The target is an archease domain-containing protein from Euryarchaeota, or possibly one domain of it.

Target sequence: MSFEEIPHTADIKIRARAPTLASLFSEILKALMQVMYGESRGKTLKKEISLTGEDTESLLLDFLSEILYISEVEAIVFADARIIIKNNALHAVLQGEPFDIRKHSGGTEVKGISYSGLLISSDANGYMAEIVFDV

The site combined a helical stretch of the target, bearing E66, L68, Y69, E72 and V73, with a run from F99 to K111 that was mostly loop. It mixed acidic side chains, nonpolar patches and exposed backbone. The starting design, an 86-residue minibinder, faced it with three strands and a loop.

Starting binder: EEFVRVRLPSGRLLRVPFSILRAALPPGVRLDDIVHVAAKEKLDKDGEMYIRLAIVYRAPGSRRADRDEGIHFLSFPREEAEALLQ

Here is the predicted structure of the unmutated complex.
Amino acid sequence: MSFEEIPHTADIKIRARAPTLASLFSEILKALMQVMYGESRGKTLKKEISLTGEDTESLLLDFLSEILYISEVEAIVFADARIIIKNNALHAVLQGEPFDIRKHSGGTEVKGISYSGLLISSDANGYMAEIVFDV
Amino acid sequence: EEFVRVRLPSGRLLRVPFSILRAALPPGVRLDDIVHVAAKEKLDKDGEMYIRLAIVYRAPGSRRADRDEGIHFLSFPREEAEALLQ
């Protein structure tokens, strides 16, 4: 009898910093999209979303999970977002383009956003978050 | 065998047999729980084509944008993908 460890892709942990909570969320969206699709992402279409959460961490998780869902199901690649956050409610105008196999291939397949290890903190200088993308 | 037809962004049609969907779903999730199936053609780091499939299913208690839905992903390398294309 025997076993062996086989090679596998490790999950991706991101640390982001931004002066506001809304800008923090948009930075993490950019990180997710860069991991998945690379740095070349156009802005030829818009999508609007609205979400609510019980707290900031849940709101971020739900936001990124919705981005992942729309991107994979509708074949859209996002470049940026304008985000308004108030009282654990989020409204975003997402800008992106249709997925282009020649432009957006070669990135990392993300299957989910982990709640484990999710951290958001703030001080006088702004916000920081750590989050794990499951791959 | 019965299958689900999924239109790729390229316009090509993918035929995904129920047997593949059933095998991919988490325990306790039935084919009748499937809400949507989407797919994309992608290139890997070596430039080889593969298909990424997204299966959206009803999952009470799941947390995804306040939806009671789960999502499961599959990838098919070129050889398997070609067998599913029309």

Every structure and outcome here is a model's prediction, untested by experiment. Each candidate carried one binder mutation and was compared with the working design, the best up to that point.

## Candidate 1: D66E

The binder's loop residue D66 only grazed target T52. Lengthening it to glutamate left the predicted hold on the target about as it was, and the mutation was set aside. The new side chain brushed target S50 and L51, offering the same charge and similarly marginal contact.

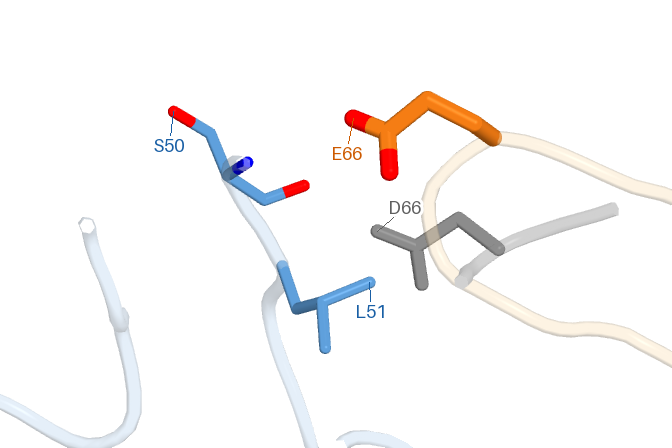
D66E near target S50 and L51, with the old binder laid onto the new pose, the old side chain gray, the new one orange and target residues blue. The close-ups each come from a single predicted structure, whose polar contacts are dashed; a bond that most other predictions lack is treated as absent in the text.

## Candidate 2: K45R

Binder K45, also in a loop, skimmed target G106 and G107. From what the model said, arginine there likely had little effect on binding, so lysine stayed. R45 lay against target G106 and hydrogen-bonded to its backbone, but such a bond at an exposed edge may do little more than replace one to water.

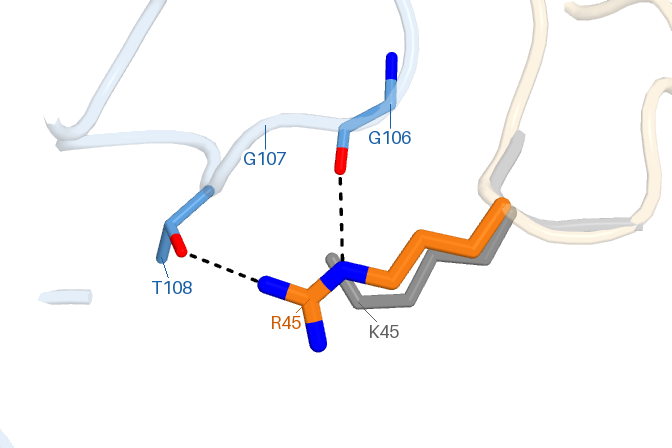
K45R with target G106, G107 and T108.

## Candidate 3: K40D

On the binder's third strand, K40 rested against target E72, A75 and F99, with a salt bridge to E72 and a hydrogen bond to target Y37. Relative to the working design, aspartate greatly weakened the predicted association and was rejected. The model could not place this variant with confidence, so its contacts are unknown. Plausibly, the short acid both gave up nonpolar contact and repelled target E72.

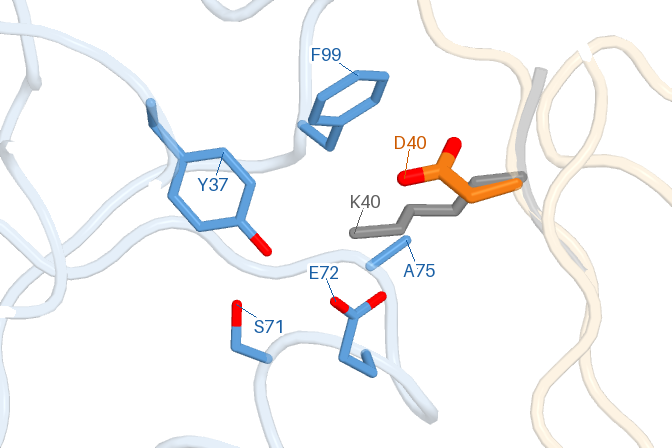
K40D, laid onto the earlier design's pose, among target Y37, E72, A75 and F99.

## Candidate 4: K42W

Binder K42, farther along that strand, lay against target F99 and E109 and formed a salt bridge with the latter. The K42W variant was dropped, as it was predicted to bind worse. Tryptophan met target Y37, F99 and S105, but the salt bridge was gone. Elsewhere, binder S75 gained a hydrogen bond to target E109 and binder R67 lost its bond to target Y69. Aromatic bulk apparently could not replace the positive charge.

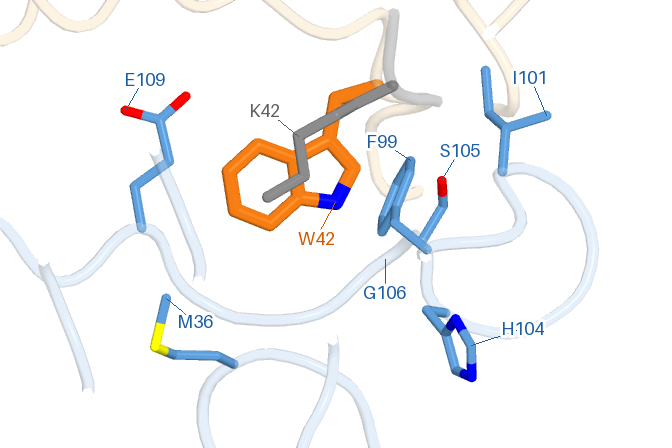
K42W with target F99, S105, E109 and their neighbors.

## Candidate 5: K45Q

This mutation removed the charge from binder K45, which lightly touched target G106 and G107. The binder bearing K45Q performed much like the working design in the model and was not adopted. Glutamine just reached target G106. With lysine, arginine and glutamine faring alike, the position seemed to contribute little.

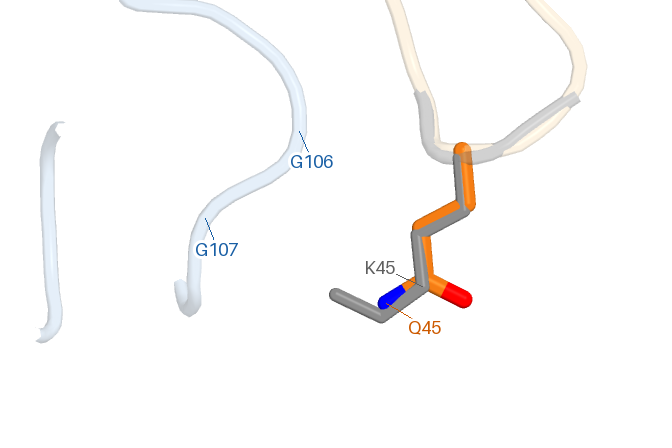
K45Q beside target G106 and G107.

## Candidate 6: K42E

Glutamate reversed the charge of binder K42, the neighbor of target F99 and salt-bridge partner of target E109. It loosened the computed hold on the target and was discarded. The new acid still met target F99 but sat near the like charge of target E72. Added contacts elsewhere, including a hydrogen bond from binder S75 to target E109, did not compensate. As with tryptophan, losing the cation was the likely cost.

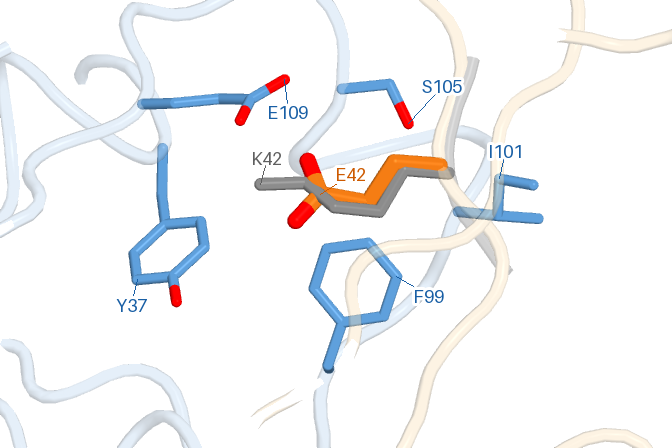
K42E with target Y37, F99, I101, S105 and E109.

## Candidate 7: L43Q

Binder L43, on the third strand, leaned on target I101 and S105, while its backbone hydrogen-bonded to target S105 and the backbone of G106. By the model's account, glutamine probably made little difference to binding, and leucine was retained. Q43 kept both the backbone bonding and the contact with target I101, which binder M49 now also reached, although binder R67 lost its bond to target Y69. The tolerance suggested that this position worked mainly through its backbone.

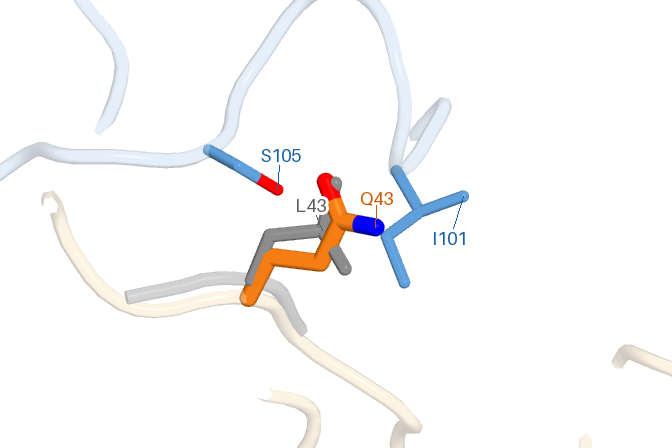
L43Q against target I101 and S105.

## Candidate 8: F73D

On the binder's fifth strand, F73 lay against target E72 and K111. Replacing it with aspartate sharply weakened the predicted association, ruling the mutation out. The acid sat close to target E72, while binder Y50 lost its packing against target E109 and binder R52 its bond to the backbone of target V110. Removing the ring and adding repulsion probably unsettled the whole patch.

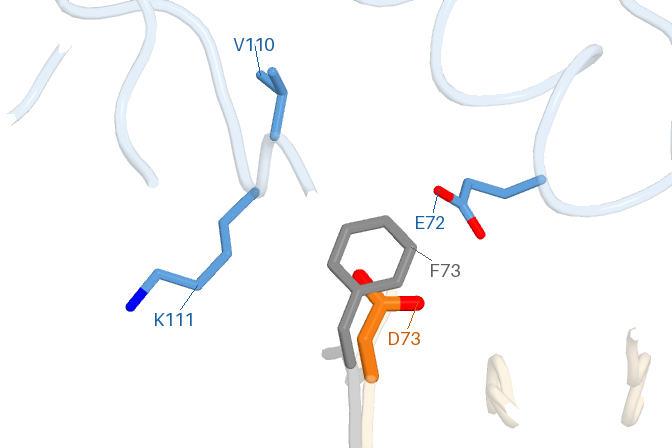
F73D with target E72, V110 and K111.

## Candidate 9: D66R

Arginine replaced the binder's D66, which had only a glancing contact with target T52. The D66R variant was a keeper, predicted to bind better, and became the working design. R66 merely brushed target S50 and L51, so its direct contacts did not explain the gain. Since glutamate had changed little, a positive charge may simply have suited this acidic face of the target better than a negative one.

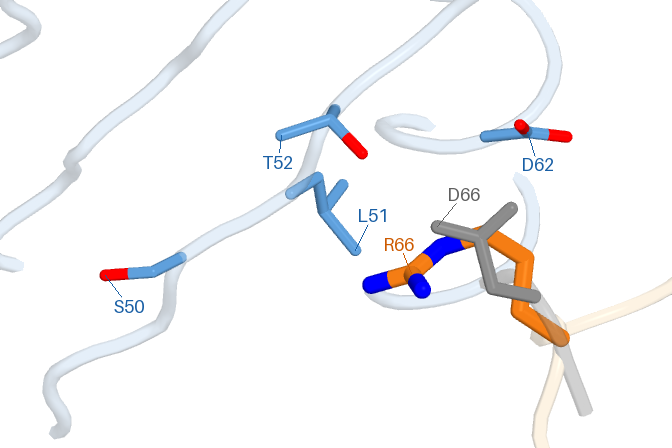
D66R near target S50, L51, T52 and D62.

## Candidate 10: F73H

In the working design, now carrying D66R, binder F73 nestled against target L68, E72 and K111. The binder bearing histidine there fell far short of it in the model and was abandoned. H73 made only faint contact with target E72 and V110. Binder R52 lost its links to target E72 and V110, and binder E69 its hydrogen bond to target Y69. Histidine brought no negative charge, so the feature it shared with aspartate was probably the loss of a large nonpolar ring.

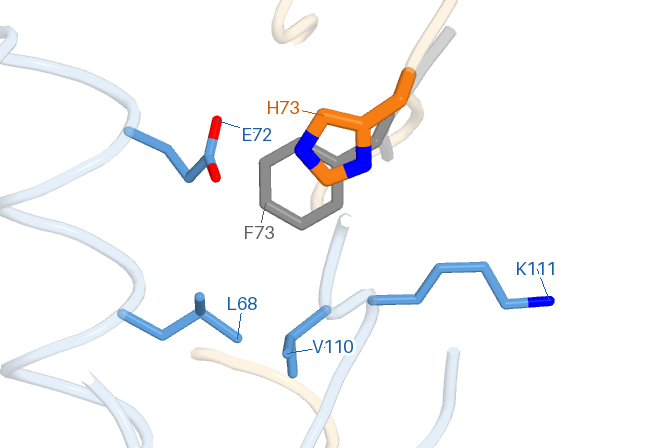
F73H with target L68, E72, V110 and K111.

## Candidate 11: A38T

Binder A38, on the third strand, set its methyl group against target V73. Threonine left the predicted grip looser, so alanine remained. T38 only skimmed target E72 and V73, suggesting that a branched, partly polar side chain fitted this small nonpolar contact poorly.

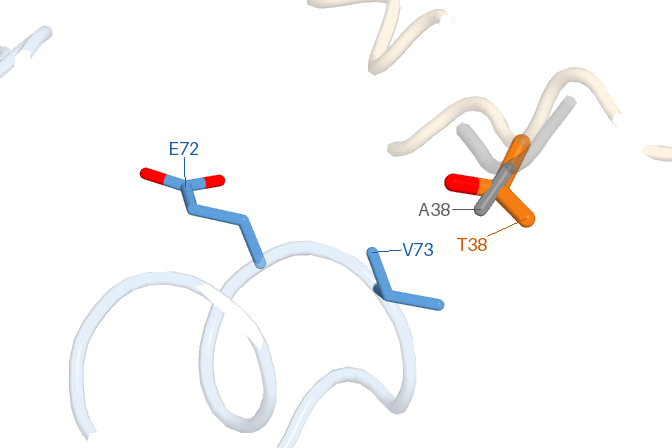
A38T beside target E72 and V73.

## Candidate 12: R52Q

From the binder's fourth strand, R52 formed salt bridges with target E72 and E109, lay along E109 and hydrogen-bonded to the backbone of target V110. According to the model, glutamine likely diminished binding severely, and it was not kept. Q52 managed only a hydrogen bond to target E109, and binder K42 lost its salt bridge to that residue too. At target Y69, a bond from binder R66 replaced that from binder E69. Arginine's charge and reach appeared to organize the network around the target's glutamates.

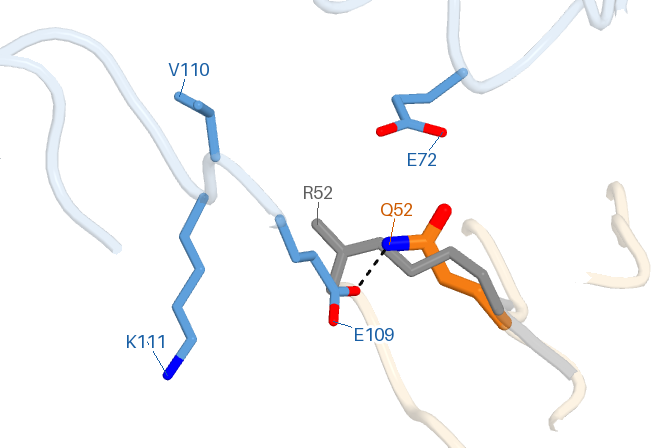
R52Q with target E72, E109, V110 and K111.

## Candidate 13: I71M

Binder I71, on the fifth strand, rested on target Y69. Relative to the working design, methionine did not appreciably alter the predicted association, and isoleucine stayed. M71 reached target L68 as well as Y69, but binder F73 lost contact with L68 and binder E69 lost its bond to Y69. The gains and losses may have canceled.

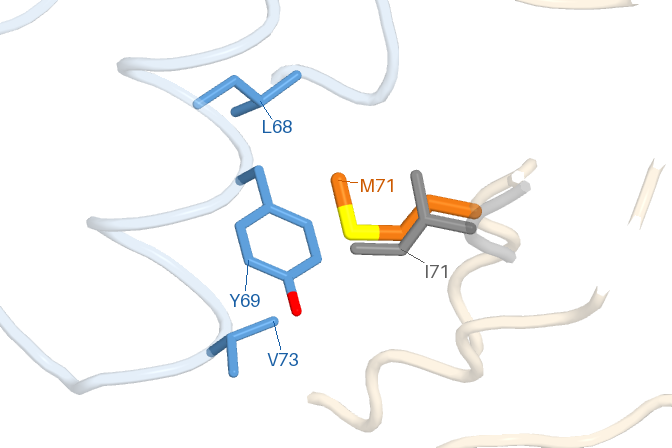
I71M with target L68, Y69 and V73.

## Candidate 14: A38S

Serine added a hydroxyl to binder A38, which sat against target V73. The A38S variant was expected to bind worse and was dropped. S38 kept that contact and hydrogen-bonded to the backbone of target V73, while binder E69 lost its bond to target Y69. Taken with threonine, this suggested that a hydroxyl was unwelcome here even when it found a partner.

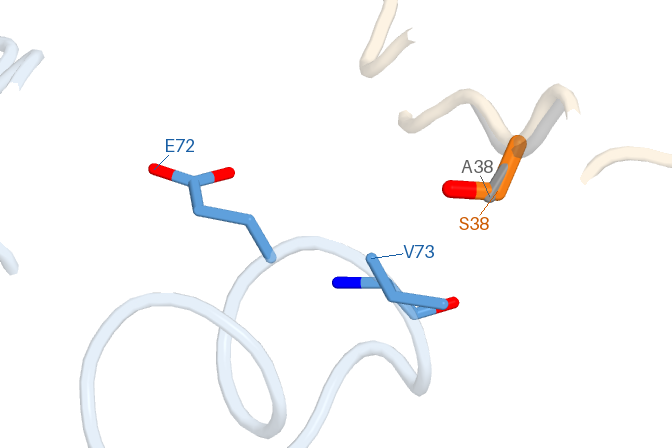
A38S beside target E72 and V73.

## Candidate 15: K40M

Methionine replaced binder K40, which lay across target E72, A75 and F99, pairing with E72 and hydrogen-bonding to target Y37. The binder bearing K40M outperformed the working design in the model and took its place. M40 gave up the polar links but preserved the packing, and binder K42 gained a salt bridge with target E72. Read alongside aspartate, this implied that the position needed a long, largely nonpolar side chain, while a neighbor could supply the charge.

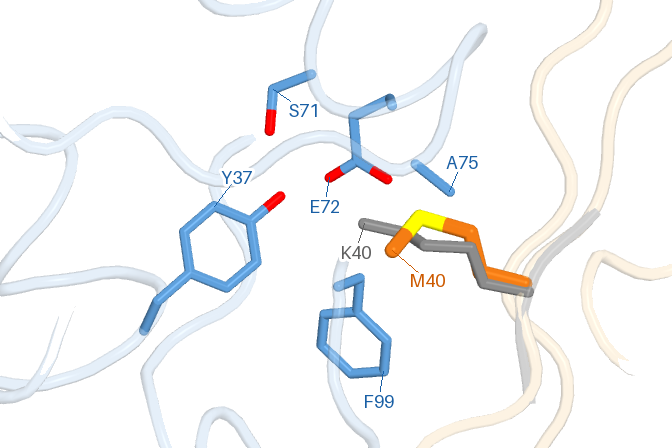
K40M among target Y37, E72, A75 and F99.

## Candidate 16: E41M

Binder E41, on the third strand, hardly reached target F99 and I101. Methionine tightened the predicted hold on the target and was carried forward. M41 settled against target I101, and binder K45 gained a hydrogen bond to the backbone of target G107. The benefit probably came from covering a nonpolar patch, perhaps helped by removing a negative charge.

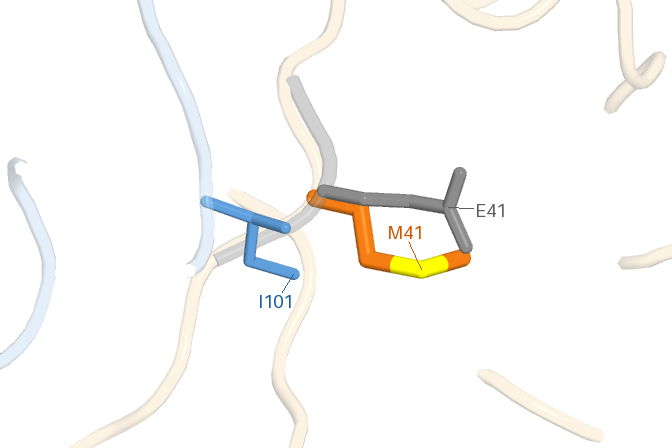
E41M next to target I101.

## The resulting design

The best design combined D66R, K40M and E41M. It was predicted to bind far better than the start, with a confidently modeled interface in which binder R66 now formed a salt bridge with target E66.

Final binder: EEFVRVRLPSGRLLRVPFSILRAALPPGVRLDDIVHVAAMMKLDKDGEMYIRLAIVYRAPGSRRARRDEGIHFLSFPREEAEALLQ

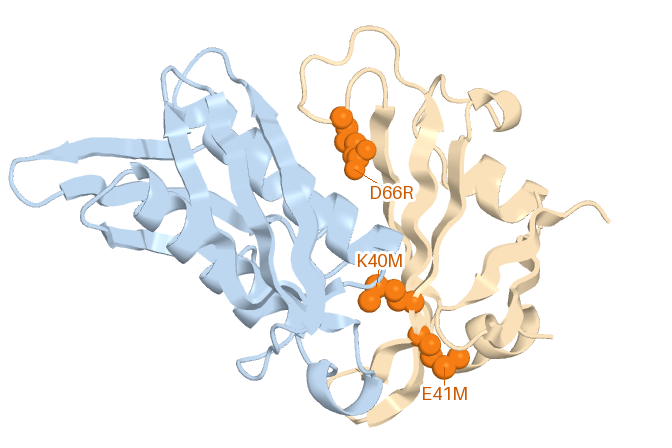
The whole final complex, with the target pale blue, the binder pale orange and the side chains that differ from the start as orange spheres.

The predictions favored positive charge facing the target's E72 and E109, supplied by arginine at binder position 52 and lysine at 42, with another arginine at 66. Around that core they favored nonpolar side chains: phenylalanine at binder 73 against target L68, E72 and K111, methionine at 40 over target A75 and F99, methionine at 41 on target I101, and alanine at 38 against target V73. Binder 43 seemed to matter for its backbone hydrogen bonds, while 45 and 71 tolerated the substitutions tried. The changes to avoid, by these predictions, were acids near target E72, removal of the charge at binder 42 or 52, a smaller polar residue at 73, and a hydroxyl at 38.